The starting design was a 124-residue nanobody (VHH), modelled against a DUF664 domain-containing protein from a Gammaproteobacteria bacterium.

Target sequence: MSAPPDDLLDQLLDLVDRLRRESADYLANPGDQQLWYNRGYANGMVLALRHLQQHDRLGDRLPDEPGAVDGHVSMPWGKAYRHGETVGRRETFEITGSKSS

Starting design: QVQLQESGGGLVQAGGSLKLSCTASGLTFSSYSMGWFRQIARKKREFVASISRSGGGTNYLDSVKGRFIISRDDAKNTLYLQMNSLKPEDTAVYYCAAKLLLGLPFTAVTVAYWGQGTQVTVSS

Predicted structure:
């Protein structure tokens, strides 16, 4: 089993941090679909990195609270969050070389 | 280690042209969407242009459309920006940028790697 290169992991973690900082107030901004997409994307990255057993490198970067978006799932911004999450998880797996999983 | 190195900046008269280059090392160049940003003193870096991995998809800041042409040569690991009909408001430090993750918009937040910048000064 090959681990992702450290430089790549550093870039992915920095990106998670930047996306989360940019989208910190997403719950207070319904209707801003790009903001919700970007928040979801960051969550998908965290979920993928947890699956790849990068817990030491993730540190205290936890997934978003379960159910945080449940009240919004039928709205365009909730759908944007879920779409971002799916894409973020998939692209993180792809770039780290985990295509078969 | 990834390095992006810009060149081709300088002083030019209004109406003139410059061609910027950005040579990349330490990455698989063909795997990246590439772009240019610029920064006027004390302002945020502003998106200028981007080009997809295949070279077929380009985007431009509205104020540079028709004057600037982004291109890439994957065999040389080099990104280009042809800047024509230059105006004093184009004066800035121009930065080469690489975006790693395709599903995010090309913004300063989503850039994975930055160059060190090259100064472009357009005199009136």
């Amino acid at each position: 089993m090959s681990a992702p290169p450290d430089d790549l992991l550093d870039q992915l973690l920095d990106l998670v941090d930047r996306l989360r900082r940019e989208s910190a107030d997403y719950l207070a901004n319904p209707g801003d679909q790009q903001l919700w997409y970007n928040r979801g994307y960051a969550n998908g990255m965290v979920l993928a990195l947890r699956h790849l057993q990068q817990h030491d490198r993730l540190g205290d970067r936890l997934p978003d609270e379960p159910g945080a978006v449940d009240g919004h799932v039928s709205m365009p911004w909730g759908k944007a969050y879920r779409h971002g999450e799916t894409v973020g998880r998939r692209e993180t797996f792809e770039i780290t070389g985990s295509k078969s999983s | 280690q990834v390095q992006l190195q810009e060149s081709g900046g300088g002083l030019v008269q209004a109406g003139g042209s410059l061609k910027l280059s950005c040579t990349a090392s330490g990455l698989t160049f063909s795997s990246y969407s590439m772009g240019w940003f610029r920064q006027i003193a004390r302002k945020k870096r502003e998106f200028v242009a981007s080009i997809s991995r295949s070279g077929g998809g380009t985007n431009y800041l509205d104020s540079v459309k028709g004057r600037f042409i982004i291109s890439r040569d994957d065999a040389k690991n080099t990104l280009y920006l042809q800047m024509n009909s230059l105006k004093p408001e184009d004066t800035a430090v121009y930065y080469c940028a690489a975006k790693l993750l395709l599903g995010l918009p090309f913004t300063a937040v989503t850039v994975a790697y930055w160059g060190q910048g090259t100064q472009v000064t357009v005199s009136s």

Residues are numbered sequentially along each chain, not by an antibody scheme. All structures here were computer-generated, and all binding effects were predicted from them rather than measured.

The binder met a helical face of the target through its CDR3 loop. Binder L101 lay against target L15, Y41, M45, E91 and I95, while L104 covered L15, L19 and Y41. The binder's backbone made hydrogen bonds from L102 to target E91, from G103 to Y37 and E91, and from V109 and V111 to R18. The V109 side chain rested on target R18, L19 and E22. Binder L100, P105 and Y113 touched target I95, Q34 and Q11, respectively.

Each candidate was built on, and compared with, the best design so far, called the template.

## Candidate 1: S30->Y

Modeling suggested that, upon S30->Y, the binder retained about the same affinity. Neither serine nor tyrosine made steady contact with the target from this CDR1 position, so the added ring apparently had nothing to grip. The template kept S30.

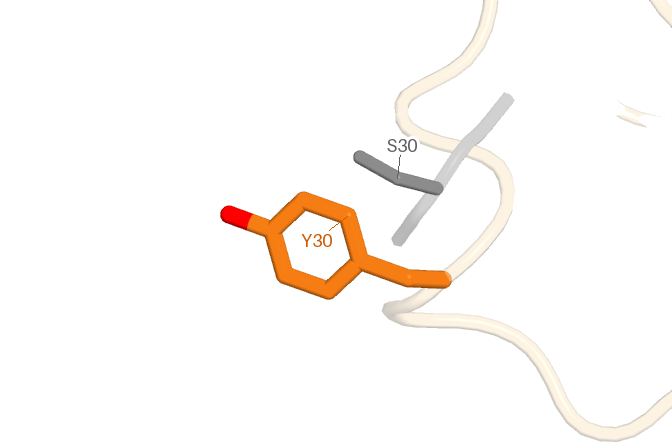
S30->Y, with the old side chain gray and the new one orange; target residues, blue in these close-ups, are too distant to appear here. These views use one predicted model apiece and draw its polar contacts as dashes; the text follows the consensus of the predictions, so the two can differ.

## Candidate 2: V109->Y

With V109->Y, the binder was predicted to bind much less strongly. Valine had fitted against target R18, L19 and E22, whereas tyrosine left the model without a reliable binding pose. A large ring may not fit so close to that helix. V109 stayed.

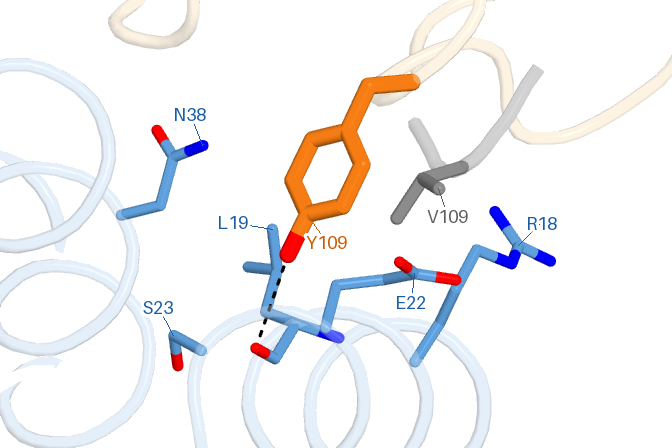
V109->Y beside target R18, L19, E22, S23 and N38.

## Candidate 3: L102->F + L104->H

Relative to the template, L102->F + L104->H was predicted to bind far worse, and the binder could not be placed with confidence. Histidine put a polar ring where L104 had covered target L15, L19 and Y41, a plausible cost on a hydrophobic patch. However, phenylalanine also added bulk beside the backbone bond to target E91, so either could have been responsible. Both were dropped.

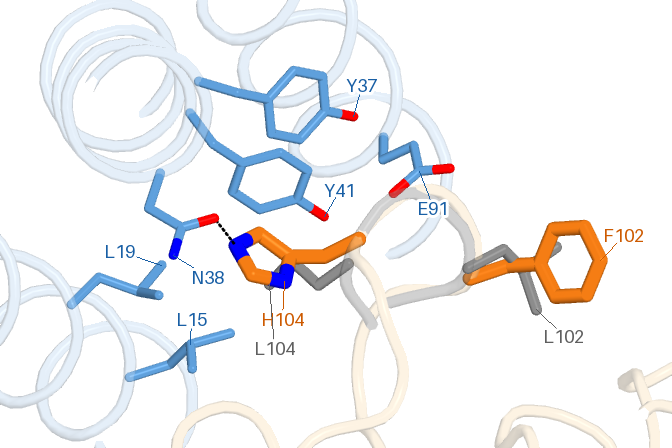
L102->F + L104->H among target L15, L19, Y37, Y41 and E91.

## Candidate 4: G103->K + Y113->F

G103->K + Y113->F made a poorer predicted binder than the template. Lysine preserved the backbone bonds to target Y37 and E91 and added contact with V87 and E91, while F113 only grazed target Q11, where tyrosine had rested. The looser contact or the loss of glycine's flexibility may have outweighed the gain. Neither substitution was kept.

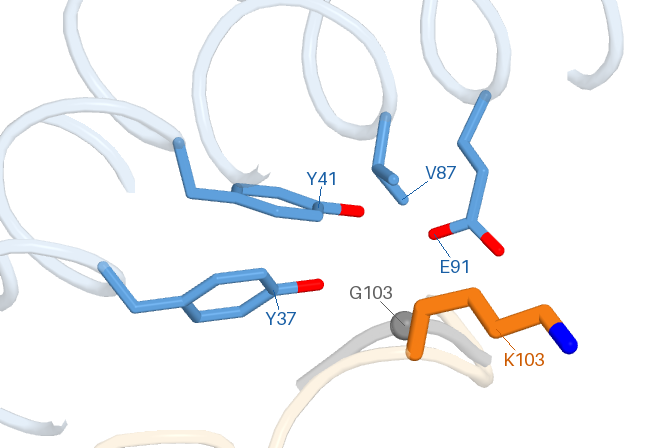
G103->K near target Y37, Y41, V87 and E91.

## Candidate 5: L101->K + L102->Y

Modeling suggested that, upon L101->K + L102->Y, the binder lost much of its affinity. No dependable pose emerged. Lysine brought a charge to the largely hydrophobic site around target L15, Y41 and M45, where burying it could be costly, though the tyrosine next door may also have contributed. The template stood.

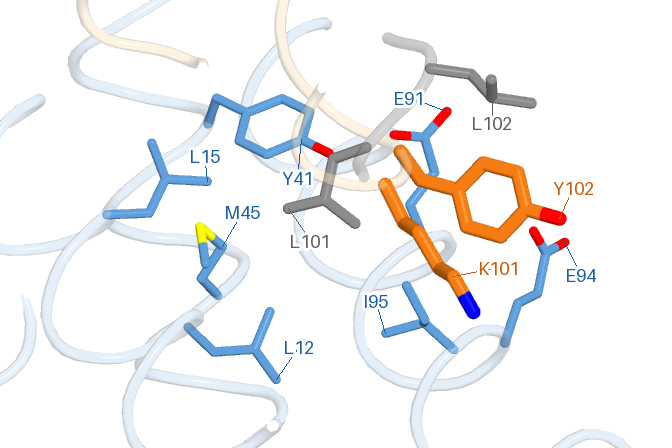
L101->K + L102->Y laid onto the template's pose, near target L12, L15, Y41, M45, E91 and I95.

## Candidate 6: L101->H + V109->L

Carrying L101->H + V109->L, the binder was expected to bind far less strongly. Its placement became uncertain, leaving no new contacts to interpret. Histidine changed the shape and polarity facing target L15 and Y41, and leucine lengthened the side chain facing R18 and E22. Their effects could not be separated, and both were discarded.

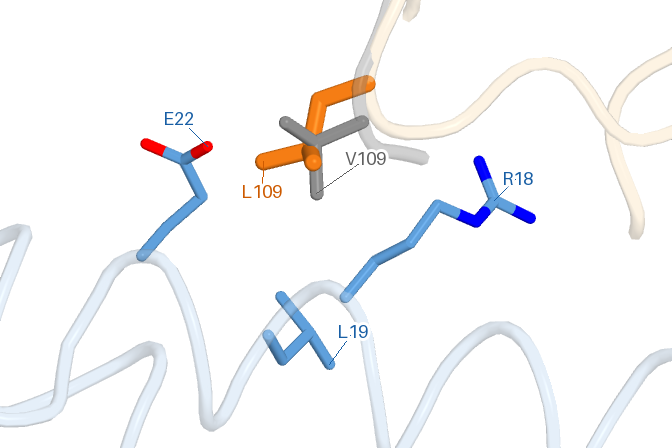
V109->L against target R18, L19 and E22.

## Candidate 7: L101->I + L102->G

Compared with the template, L101->I + L102->G was computed to bind much worse, with no trustworthy pose. Isoleucine is as hydrophobic as leucine but branches closer to the backbone, and glycine may have loosened the segment bonded to target E91. Either could have unsettled the loop, so both leucines remained.

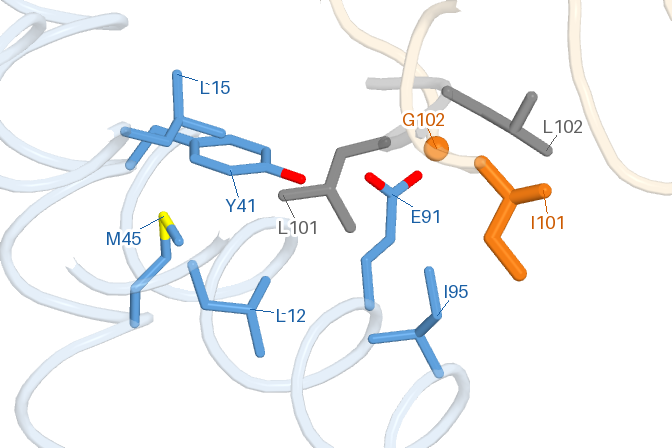
L101->I + L102->G laid onto the template's pose, near target L12, L15, Y41, M45, E91 and I95.

## Candidate 8: Y32->S

Y32->S gave a better predicted binder than the template. This CDR1 position had no lasting contact with the target before or after, but binder L101 now reached target L12. The effect was presumably indirect, perhaps because removing the ring let CDR3 settle differently. This candidate became the template.

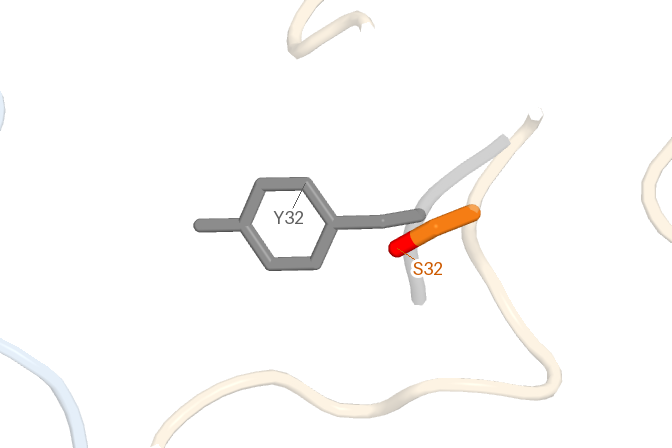
Y32->S, with no target residue near enough to be drawn.

## Candidate 9: L101->W + G103->V

Modeling suggested that, upon L101->W + G103->V, affinity fell sharply. The binder no longer adopted a convincing pose. Tryptophan may have crowded the site between target L15, Y41 and I95, or valine may have strained the backbone that bonded to Y37 and E91. Neither was carried forward.

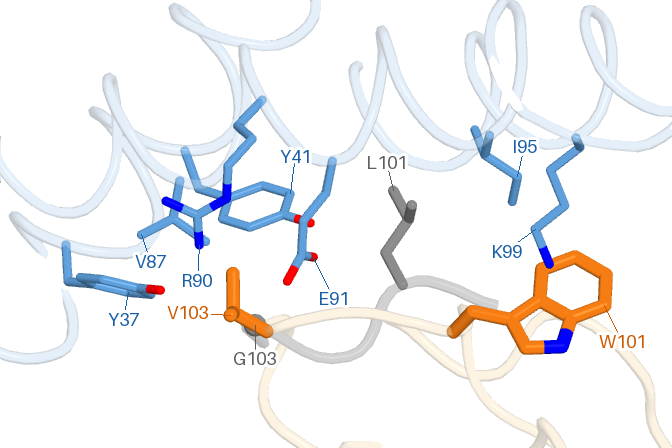
L101->W + G103->V laid onto the template's pose, near target Y37, Y41, V87, E91 and I95.

## Candidate 10: L102->F + T110->F

With L102->F + T110->F, predicted binding was far weaker, and the pose was unresolved. T110 had only brushed target L15, R18 and L19, but light contact need not mean room for a ring. L102->F had also appeared in candidate 3, though never alone, so the cause remained open. The template was unchanged.

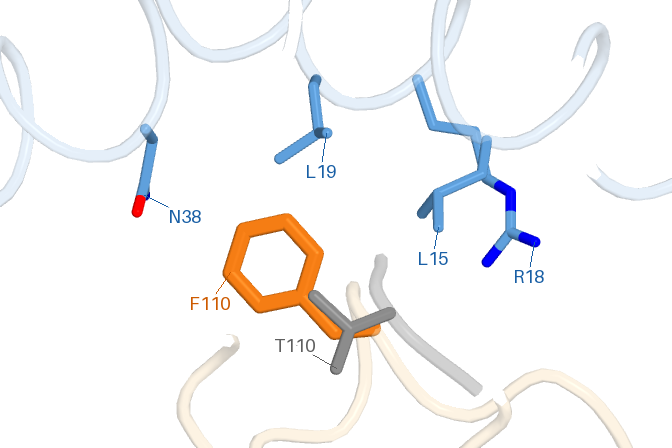
T110->F beside target L15, R18, L19 and N38.

## Candidate 11: L101->P

Relative to the template, L101->P was predicted to bind worse. Proline touched only target I95, giving up L12, L15, Y41, M45 and E91. Binder L102 now leaned on E91 and I95 but lost its backbone bond to E91, suggesting that proline's rigid ring had reshaped the loop. L101 was retained.

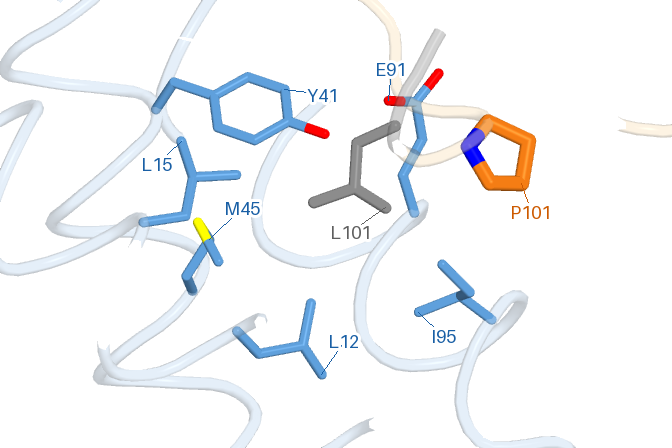
L101->P among target L12, L15, Y41, M45, E91 and I95.

## Candidate 12: L101->N + V109->T

L101->N + V109->T was expected to produce a far better binder than the template. Asparagine gave up target L12, M45, E91 and I95, but stayed against L15 and Y41 and formed a hydrogen bond to Y41. Binder L100 also left target I95. Threonine, close to valine in shape, preserved the backbone bond to target R18 and the packing on R18 and E22, and added a hydrogen bond to E22.

Well-placed polar groups seemed to outweigh the lost hydrophobic contact, although neither substitution could be credited alone. Both entered the template.

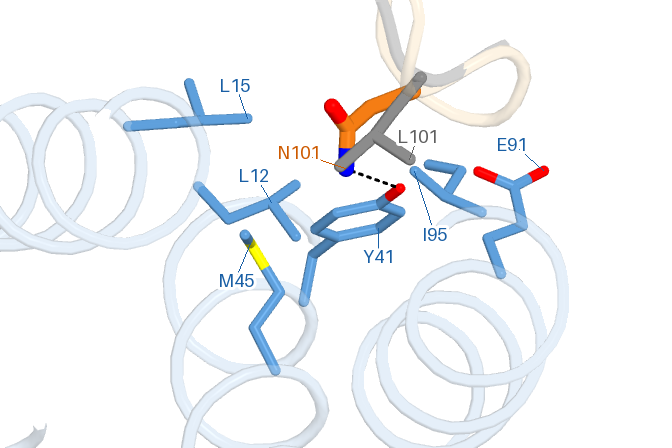
L101->N among target L12, L15, Y41, M45, E91 and I95.

## Candidate 13: L104->F + V111->D

Modeling suggested that, upon L104->F + V111->D, the binder lost a great deal of affinity and had no well-defined pose. Phenylalanine may have been too bulky for leucine's place on target L15, L19 and Y41. Aspartate might seem a natural partner for target R18, but V111 had bonded to it through the backbone, so the charge need not have pointed toward it. Both were set aside.

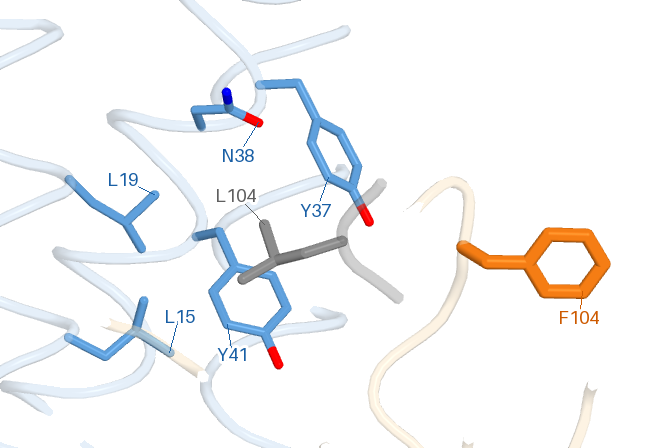
L104->F laid onto the template's pose, near target L15, L19, Y37, N38 and Y41.

## Candidate 14: G103->W

Given G103->W, the binder was predicted to bind much more weakly. The backbone bonds to target Y37 and E91 survived, but the pose shifted, and binder N101 lost its contact with target L15 and Y41, hydrogen bond included. Accommodating the large ring apparently pulled a neighbor out of place. G103 stayed.

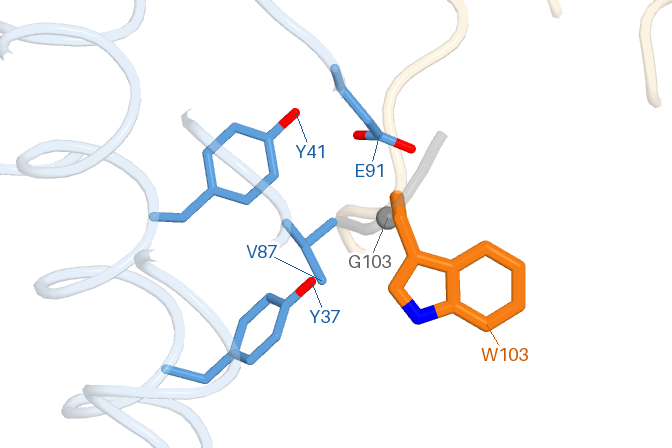
G103->W near target Y37, Y41, V87 and E91.

## Candidate 15: N101->H + T109->A

Against the template, N101->H + T109->A was computed to bind far worse. Histidine kept asparagine's contacts, including the hydrogen bond to target Y41, and also reached I95. Alanine kept only the backbone bond to target R18, losing the packing on R18 and E22 and the hydrogen bond to E22. The contacts pointed toward position 109, but a cost from histidine could not be excluded. Neither was adopted.

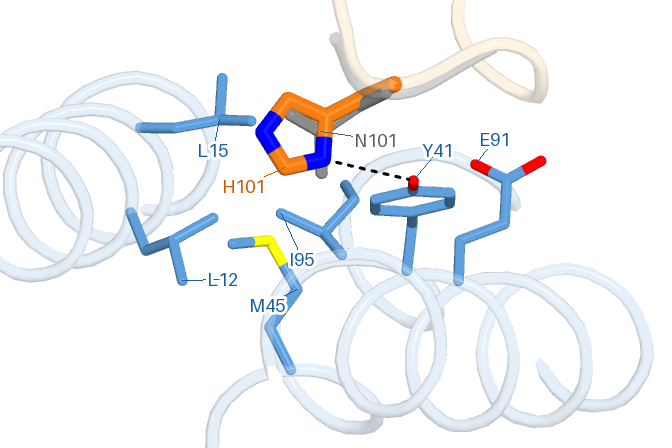
N101->H among target L12, L15, Y41, M45, E91 and I95.

## Candidate 16: N101->M

N101->M yielded a poorer predicted binder than the template. Methionine spread across target L12, L15, Y41, E91, T92 and I95 but lacked the hydrogen bond to Y41. This lone substitution suggested that a compact polar partner suited the site better than broader hydrophobic coverage. N101 was kept.

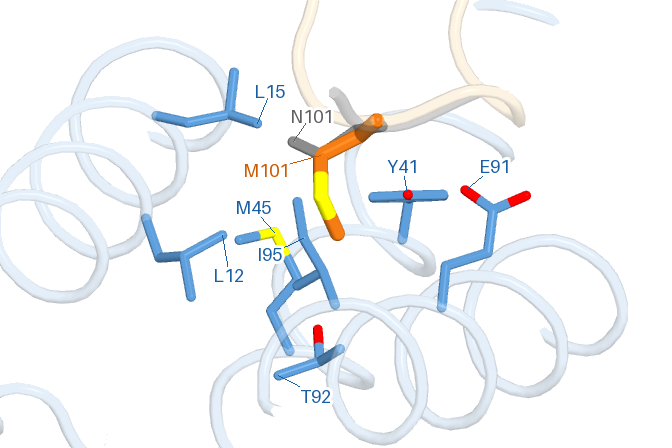
N101->M among target L12, L15, Y41, M45, E91, T92 and I95.

## What the target wants

The best design was candidate 12, carrying Y32->S + L101->N + V109->T. It had a confidently modelled interface and was predicted to bind far better than the starting design.

Final design: QVQLQESGGGLVQAGGSLKLSCTASGLTFSSSSMGWFRQIARKKREFVASISRSGGGTNYLDSVKGRFIISRDDAKNTLYLQMNSLKPEDTAVYYCAAKLNLGLPFTATTVAYWGQGTQVTVSS

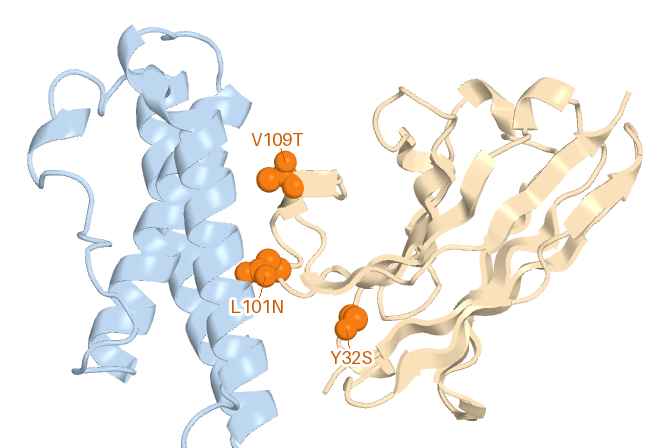
The final complex, with the target pale blue, the binder pale orange and the side chains that differ from the start as orange spheres.

The predictions favored a CDR3 held by backbone hydrogen bonds: binder L102 and G103 to target E91, G103 to Y37, T109 and V111 to R18, and A112 to Q11. Among side chains, they favored asparagine at binder position 101 to bond with target Y41, and threonine at 109 to fit against R18 and bond with E22. No tested replacement improved on leucine at 104, over the hydrophobic L15, L19 and Y41 patch, or on L102 and G103. Binder P105 and Y113 completed the interface at target Q34 and Q11, and a small serine at 32 appeared to help indirectly.

The predictions disfavored proline or methionine at binder position 101, tryptophan at 103 and tyrosine at 109. Rings at 102, 104 or 110, charges at 101, 103 or 111, and alanine or leucine at 109 also fared poorly, though only in paired substitutions. Overall, the models favored compact side chains with well-placed hydrogen bonds over added bulk.